# Tuning a nanobody against a Paenibacillus DUF3906 protein

The target is a DUF3906 domain-containing protein from Paenibacillus.

Target sequence: MYLFKMEVDSSEGALTVILAAENEEQAFEEIDQHVERHFLYPPELKEVAIVEKKRITAGTAYVIETRKD

Starting nanobody, numbered sequentially along the chain: EVQLQESGGGLVQAGGSLRLSCAASGSVPIIYRMGWYRQAPGKQREVVAVILRGGTKSYVDSVKGRFTISRDNAKNTVYLQMNSLKPEDTAVYYCNVQFTPSRDNQEWGKGTLVTVSS

In silico complex, binder last:
């Protein structure tokens, strides 16, 4: 089981998605439904990339910087 | 039924480029998802890139920015443009098509060897 950091180029702009999956294939299969559930009007996904993966153990985490101002 | 034929593999020096093609033939239903996978000696087959019928492209980290997947829905053909090739890209590359969102209804190609020399 891995924690995937995924970057998505969508019609509503860039998204970062953190997704737990057994492998890259499952991550690609599941990403659409997770984005779809997040938005009232789901955006068009143009490109998806896995940019990191980490094996899930106690203490596995990603730090995501969110403020630019 | 449905047969997949890859082409475009071969020997190339590091930093070079190759373009893989895979055409589906036979009685081909609408294809939901097309993809490229690879298997290096002694390793499990891994996904490289996939493309949905609507055009959404997905890449693994190791190929992002170097490989580009595309498809021609009228020809039932998927392409993989491979640029800035590295020796670690050496593998047999397989084409895969899925006719539904589930993997229960899919077909695999026979594979094409890509060798990247130093």
């Amino acid at each position: 089981m891995y924690l995937f950091k995924m970057e998505v180029d969508s019609s509503e702009g860039a998204l970062t998605v953190i997704l737990a999956a057994e492998n890259e294939e499952q991550a690609f299969e599941e990403i659409d439904q997770h984005v779809e559930r997040h938005f009232l009007y789901p955006p068009e996904l143009k490109e998806v990339a896995i940019v990191e993966k980490k094996r899930i153990t106690a203490g596995t985490a990603y730090v995501i910087e969110t403020r630019k101002d | 039924e449905v047969q997949l034929q890859e082409s475009g593999g071969g020997l190339v020096q590091a930093g070079g480029s190759l373009r893989l093609s895979c055409a589906a033939s036979g009685s081909v239903p609408i294809i939901y998802r097309m993809g490229w996978y690879r298997q290096a000696p002694g390793k499990q087959r891994e996904v490289v890139a996939v493309i949905l019928r609507g055009g959404t492209k997905s890449y693994v980290d190791s190929v992002k920015g170097r490989f580009t997947i595309s498809r021609d829905n009228a020809k039932n053909t998927v392409y993989l443009q491979m640029n800035s090739l590295k020796p670690e890209d050496t593998a047999v590359y397989y084409c895969n098509v899925q006719f539904t969102p589930s993997r229960d209804n899919q077909e695999w190609g026979k594979g094409t060897l890509v060798t990247v020399s130093s």

Every structure and outcome here is a computer prediction, and none comes from an assay.

## 1. S58V

Replacing Ser58 in the nanobody's CDR2 with valine sends computed binding sharply down. The serine rests against target Phe28 and Val48, while the variant cannot be placed reliably. Those greasy neighbours might seem to invite valine, but its branched shape may fit poorly. The starting design remains the incumbent.

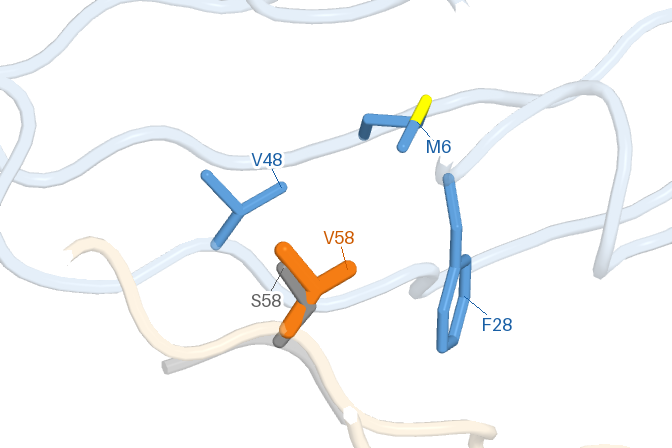
S58V beside target Met6, Phe28 and Val48, with the old side chain gray, the new one orange and target residues blue. These views use one predicted model apiece and draw its polar contacts as dashes; a bond that most other predictions lack is treated as absent in the text.

## 2. S58R

With arginine at the same position, the variant comes out far behind in the prediction. No dependable binding arrangement emerges, so contacts cannot explain the result. Arginine's broad tip may be hard to accommodate beside target Phe28 and Val48.

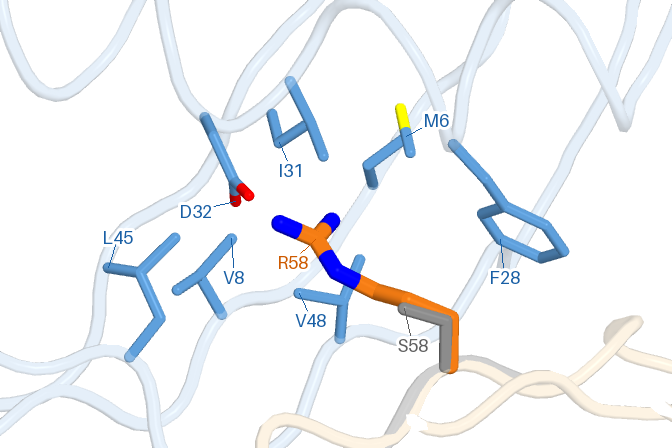
S58R laid onto the earlier design's pose, near target Phe28, Ile31, Asp32 and Val48.

## 3. G55Q and S58K

The CDR2 replacements G55Q and S58K together have a large positive predicted effect, and both carry forward in the new incumbent.

Binder Lys58 keeps serine's contacts with target Phe28 and Val48, adding a hydrogen bond to the Phe28 backbone and a salt bridge to target Asp32. Lysine seems well suited here: its hydrocarbon stem can lie between a helix and a strand while its charged tip reaches the acid. Binder Asp61 also gains packing against target Ile50. Gln55, like the glycine before it, only grazes target Lys46. The contacts point to the lysine, though this variant cannot separate the two replacements.

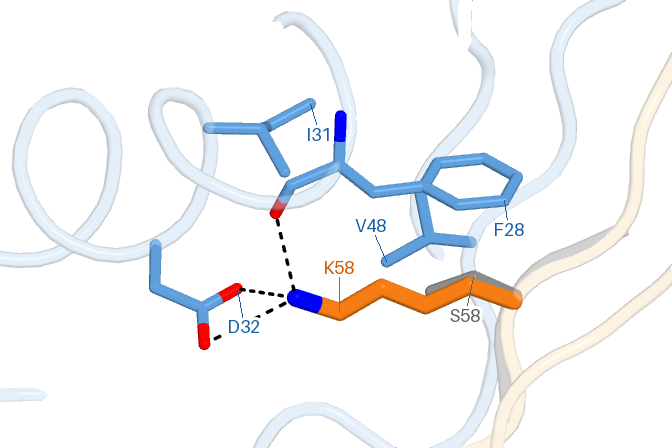
S58K with target Phe28, Ile31, Asp32 and Val48.

## 4. L52T and K58S

Combining L52T in CDR2 with a return to Ser58 makes the nanobody less likely to bind, by the model. Serine still touches target Phe28 and Val48 but gives up the hydrogen bond and the Asp32 salt bridge. Binder Thr52 loses leucine's faint contact with that same aspartate. Elsewhere, binder Arg103 gains packing with target Glu29, and binder Asp61 loses it with target Ile50. Either replacement could contribute.

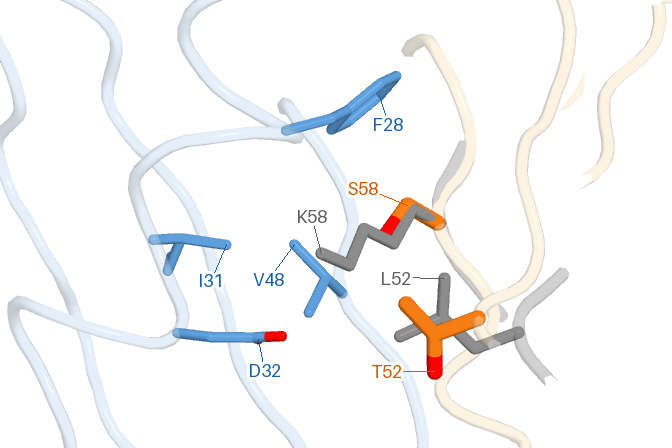
K58S and L52T, shown with target Phe28, Ile31, Asp32 and Val48.

## 5. K58R

Computed binding drops steeply with K58R. The positive charge survives, yet lysine's links to target Phe28, Asp32 and Val48 give way to an uncertain placement. Charge alone appears insufficient, and lysine's slimmer tip probably matters too.

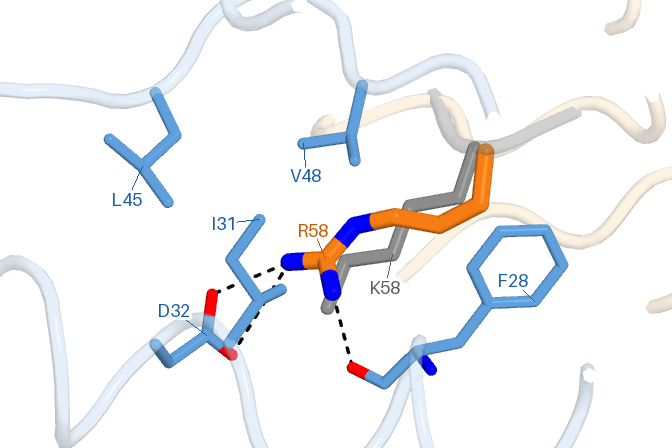
K58R among target Phe28, Ile31, Asp32, Leu45 and Val48.

## 6. T56N

The predicted effect of T56N, in CDR2, is strongly negative. Binder Thr56 lies against target Leu45 and hydrogen-bonds to its backbone, a double role that suits a side chain with both a methyl and a hydroxyl. Asparagine may be unable to do both, though there is no trustworthy structure to check.

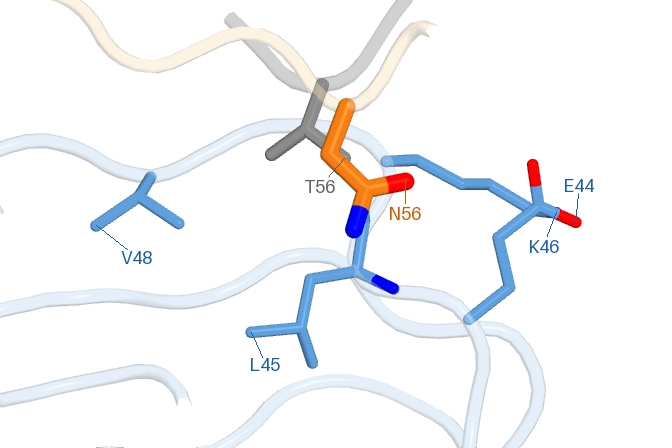
T56N next to target Glu44, Leu45, Lys46 and Val48.

## 7. Y59H

Y59H, also in CDR2, comes out behind in the prediction. Binder Tyr59 leans on target Glu47 while its backbone pairs with the target strand at Val48 and Ile50. Histidine keeps all this, adds a hydrogen bond to Glu47 and touches target Ala49. However, binder Val50, Asp61 and Lys64 lose their packing with target Phe28, Ile50 and Ala49, respectively. These wider losses may outweigh the local gain.

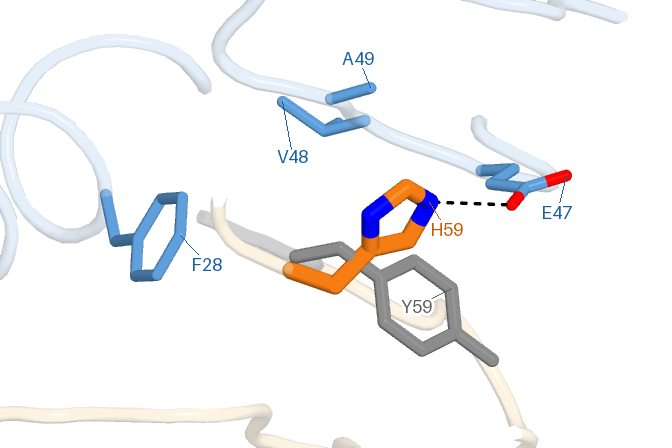
Y59H with target Phe28, Glu47, Val48 and Ala49.

## 8. Y59N

By the model, the Y59N variant is much less likely to bind. Asparagine preserves the backbone pairing, hydrogen-bonds to target Glu47 and meets target Ala49. It no longer packs against Glu47, and binder Asp61 loses its packing with target Ile50. A polar bond seems a poor exchange for the ring's broad surface.

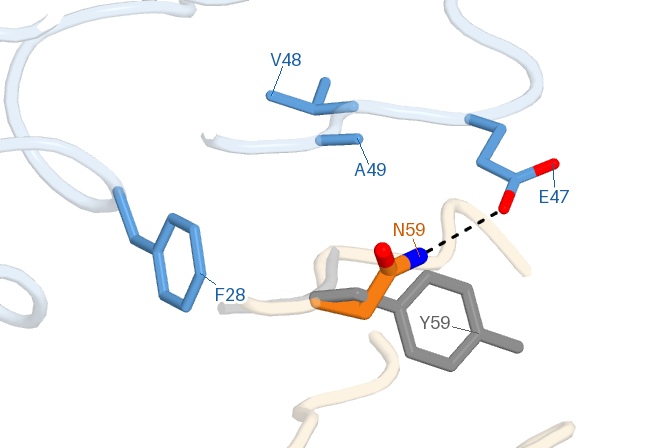
Y59N beside target Phe28, Glu47, Val48 and Ala49.

## 9. T56K and Y59R

Making T56K and Y59R together lowers computed binding greatly. The model finds no convincing way to seat this variant, which gives up the threonine at target Leu45 and the tyrosine at target Glu47. Blame cannot be divided, but extra positive charge is evidently no guarantee on an acidic surface.

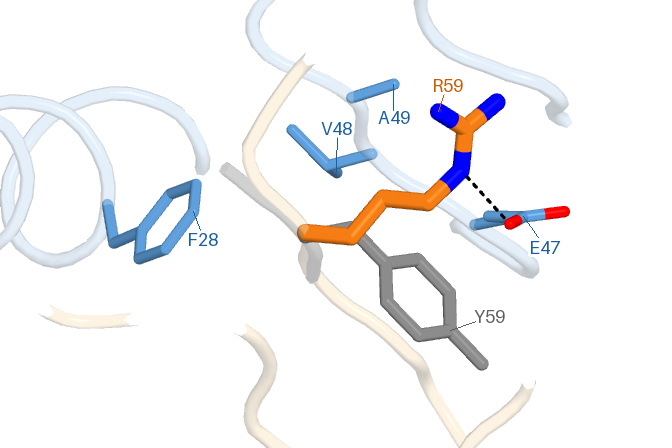
Y59R near target Phe28, Glu47, Val48 and Ala49.

## 10. K58Y and Y59E

The pair K58Y and Y59E falls far behind the incumbent in the prediction, with no reliable placement. Tyrosine cannot reproduce lysine's salt bridge to target Asp32, and glutamate would bring a negative charge near target Glu47. Either could be costly.

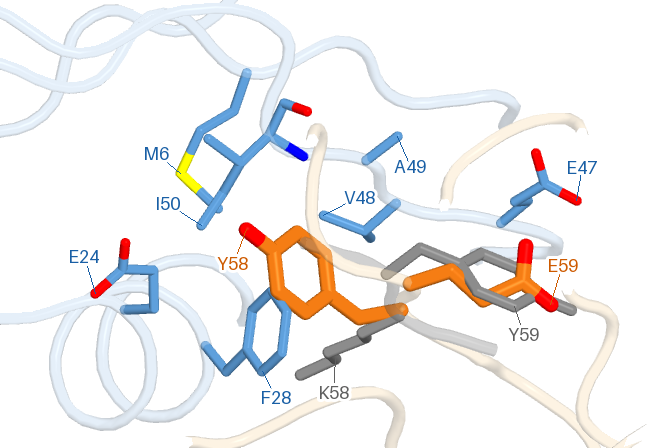
K58Y and Y59E laid onto the earlier design's pose, with target Phe28, Glu47, Val48 and Ile50.

## 11. K58N

K58N has a large negative predicted effect and leaves the complex poorly defined. Asparagine is neutral and shorter than lysine, so it probably offers neither a long stem for target Phe28 and Val48 nor an adequate partner for target Asp32.

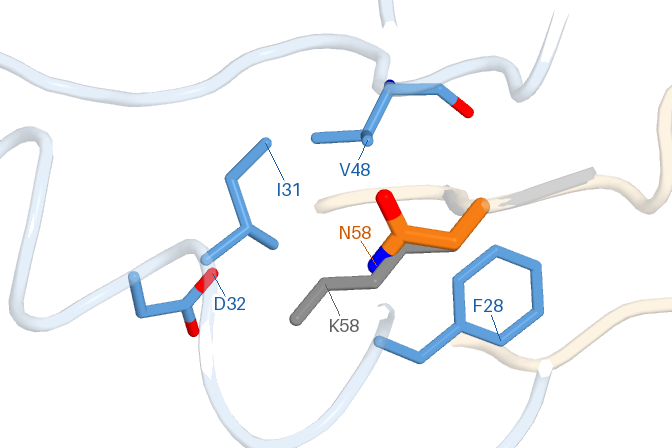
K58N overlaid on the earlier design's pose, with target Phe28, Ile31, Asp32 and Val48.

## 12. Y59E

On its own, Y59E takes computed binding far down. The variant has no credible docked structure, but repulsion from target Glu47 and loss of the ring that lay against it are plausible causes. This replacement could account for the drop in variant 10, although that does not clear K58Y.

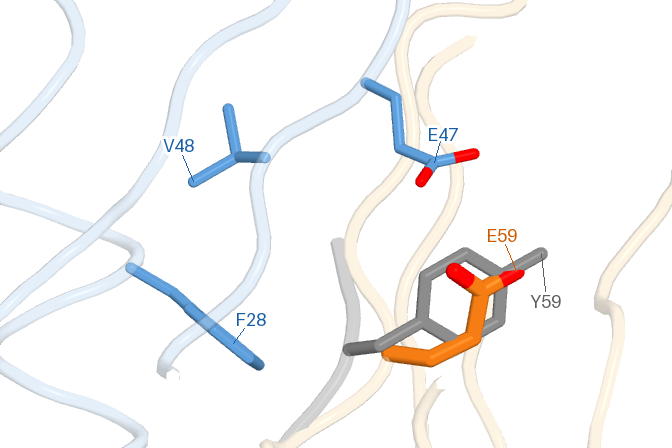
Y59E overlaid on the earlier design's pose, near target Phe28, Glu47 and Val48.

## 13. R53L

R53L, in CDR2, comes out ahead in the prediction and joins G55Q and S58K in the new incumbent. Neither arginine nor leucine makes a lasting contact with the target here, so the contacts do not explain the gain. An indirect effect on the loop's shape is one possibility.

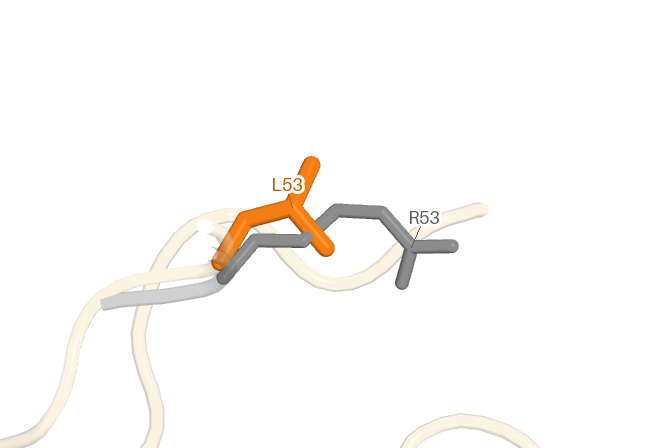
R53L, with no target residue close enough to be drawn.

## 14. T56W and K58Y

With T56W and K58Y, the nanobody is far less likely to bind, by the model, and its position on the target becomes uncertain. Bulky rings displace the side chains that hydrogen-bond to the backbone of target Leu45 and Phe28. Crowding or the missing charge opposite target Asp32 could be responsible.

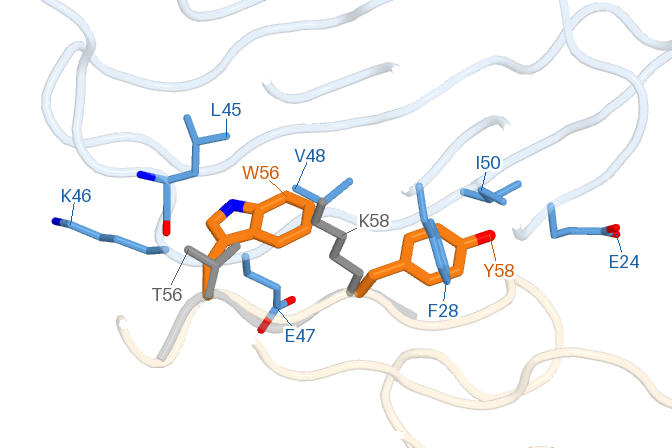
T56W and K58Y laid onto the earlier design's pose, with target Phe28, Leu45, Lys46 and Val48.

## 15. Y59L and R103Q

The predicted effect of Y59L with the CDR3 replacement R103Q is negative. Leucine retains tyrosine's backbone pairing and its contact with target Glu47. Glutamine gives up arginine's salt bridges to target Glu25 and Glu29, and binder Val50 loses touch with target Phe28. The lost charge pairing is a reasonable suspect, but leucine may share the cost.

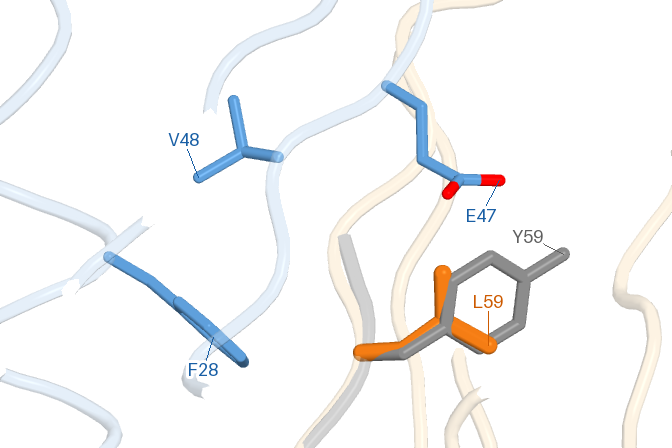
Y59L beside target Phe28, Glu47 and Val48.

## 16. K58S

Reverting Lys58 alone to serine makes computed binding fall sharply. Without lysine's bonds to target Phe28 and Asp32, the model cannot settle on a complex, even with binder Gln55 and Leu53 present. This isolates the lysine's importance and supports it as a major source of the gain in variant 3.

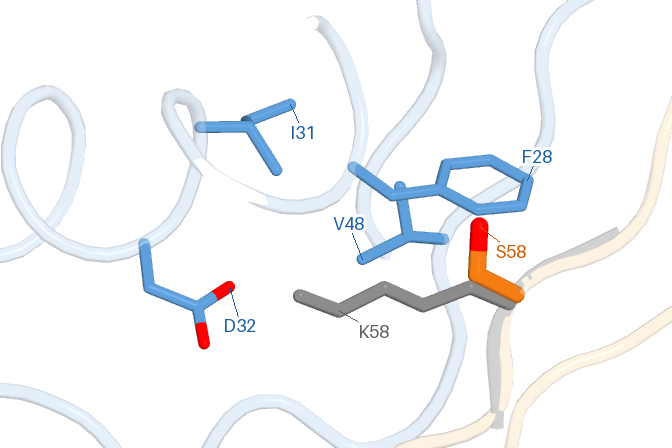
K58S laid onto the earlier design's pose, with target Phe28, Ile31, Asp32 and Val48.

## 17. K57G

K57G, in CDR2, ends up far behind in the prediction. Binder Lys57 uses its backbone to hydrogen-bond with the backbone of target Lys46 and Val48. Glycine could in principle do the same, yet no dependable arrangement appears. Its flexibility may loosen the extended shape that strand pairing needs.

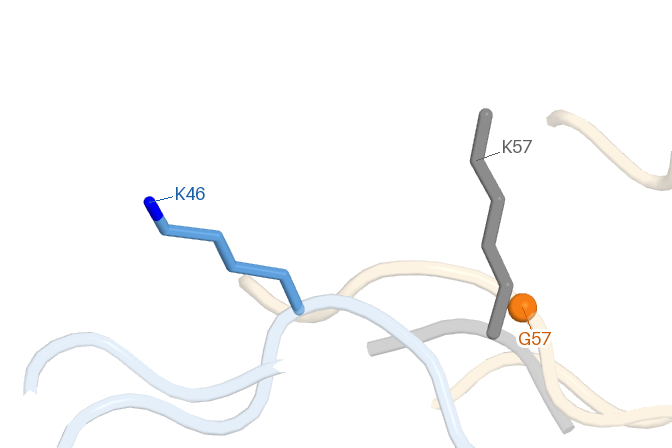
K57G overlaid on the earlier design's pose, next to target Lys46.

## 18. Y59H

Repeated on the incumbent carrying Leu53, Y59H again lowers computed binding. Histidine gains the same hydrogen bond to target Glu47 and contact with target Ala49, while binder Val50, Asp61 and Lys64 lose the same packing as in variant 7. The repeat suggests that tyrosine seats the surrounding interface better.

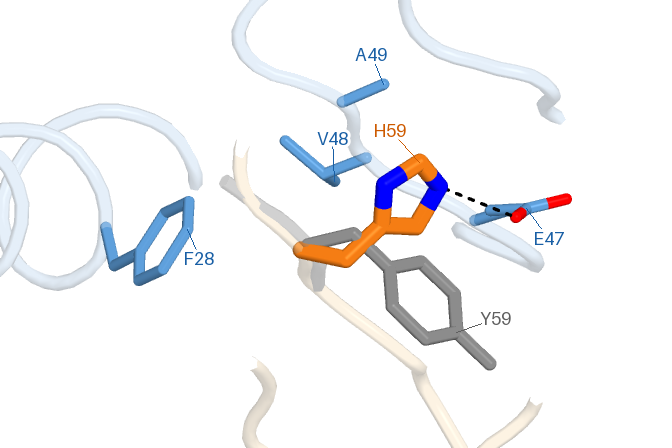
Y59H among target Phe28, Glu47, Val48 and Ala49.

## 19. P29G and K58S

P29G in CDR1, combined with K58S, has a strongly negative predicted effect. Binder position 29 has no persistent target contact either way. Ser58 touches only target Phe28, losing the hydrogen bond and the contacts with target Asp32 and Val48. Binder Arg33 also loses a salt bridge to target Glu25, and binder Asp61 its packing with target Ile50. Given variant 16, K58S could explain the whole drop.

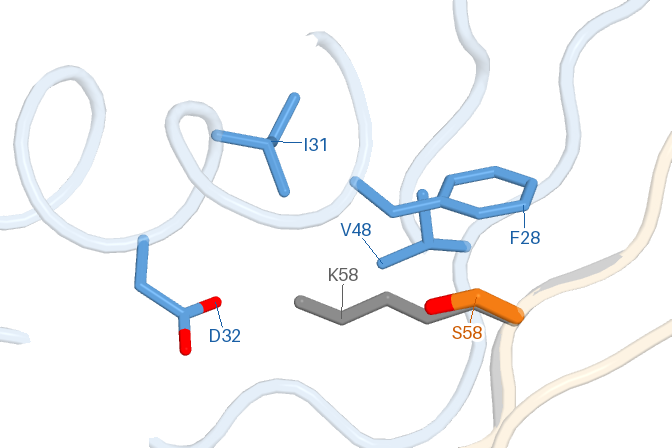
K58S with target Phe28, Ile31, Asp32 and Val48.

## What this target wants from a binder

The best design overall is variant 13, carrying R53L, G55Q and S58K. It comes out far ahead of the start in the prediction, with a confidently modelled interface.

Final sequence: EVQLQESGGGLVQAGGSLRLSCAASGSVPIIYRMGWYRQAPGKQREVVAVILLGQTKKYVDSVKGRFTISRDNAKNTVYLQMNSLKPEDTAVYYCNVQFTPSRDNQEWGKGTLVTVSS

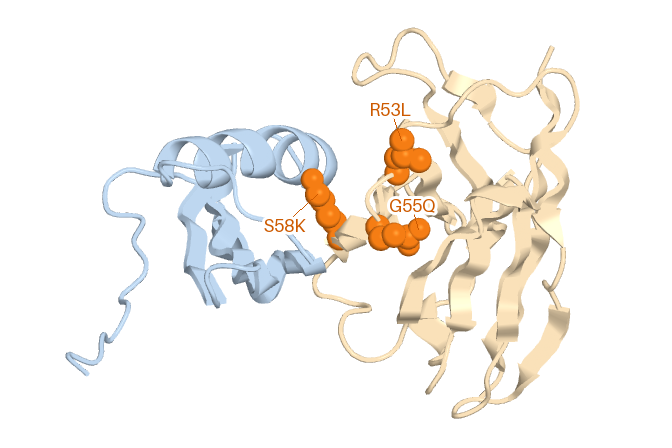
The final complex, with the target pale blue, the binder pale orange and side chains that differ from the start as orange spheres.

The predictions favor a binder that pairs backbone to backbone with target Lys46, Val48 and Ile50, here through binder Lys57, Tyr59 and Asp61. Along that stretch, they prefer a small, partly polar threonine at 56, a long, slim, positive lysine at 58 and a broad, uncharged tyrosine at 59. Leucine beats arginine at 53 for reasons the contacts leave open, and Gln55 is never tested alone.

Around this core, binder Val47, Val50 and Val60 give target Phe28 nonpolar company, and binder Tyr37 hydrogen-bonds to target Glu25. Positive side chains meet the target's acids: binder Arg33 and Arg103 pair with Glu25 and Glu29, and binder Lys64 with Glu7. These roles rest mainly on the modelled structure.

The predictions argue against glycine at 57, asparagine at 56, smaller polar or acidic residues at 59, and every alternative to lysine tried at 58, even arginine. Added charge or hydrogen bonding appears most useful where it reaches a partner and leaves the existing packing intact.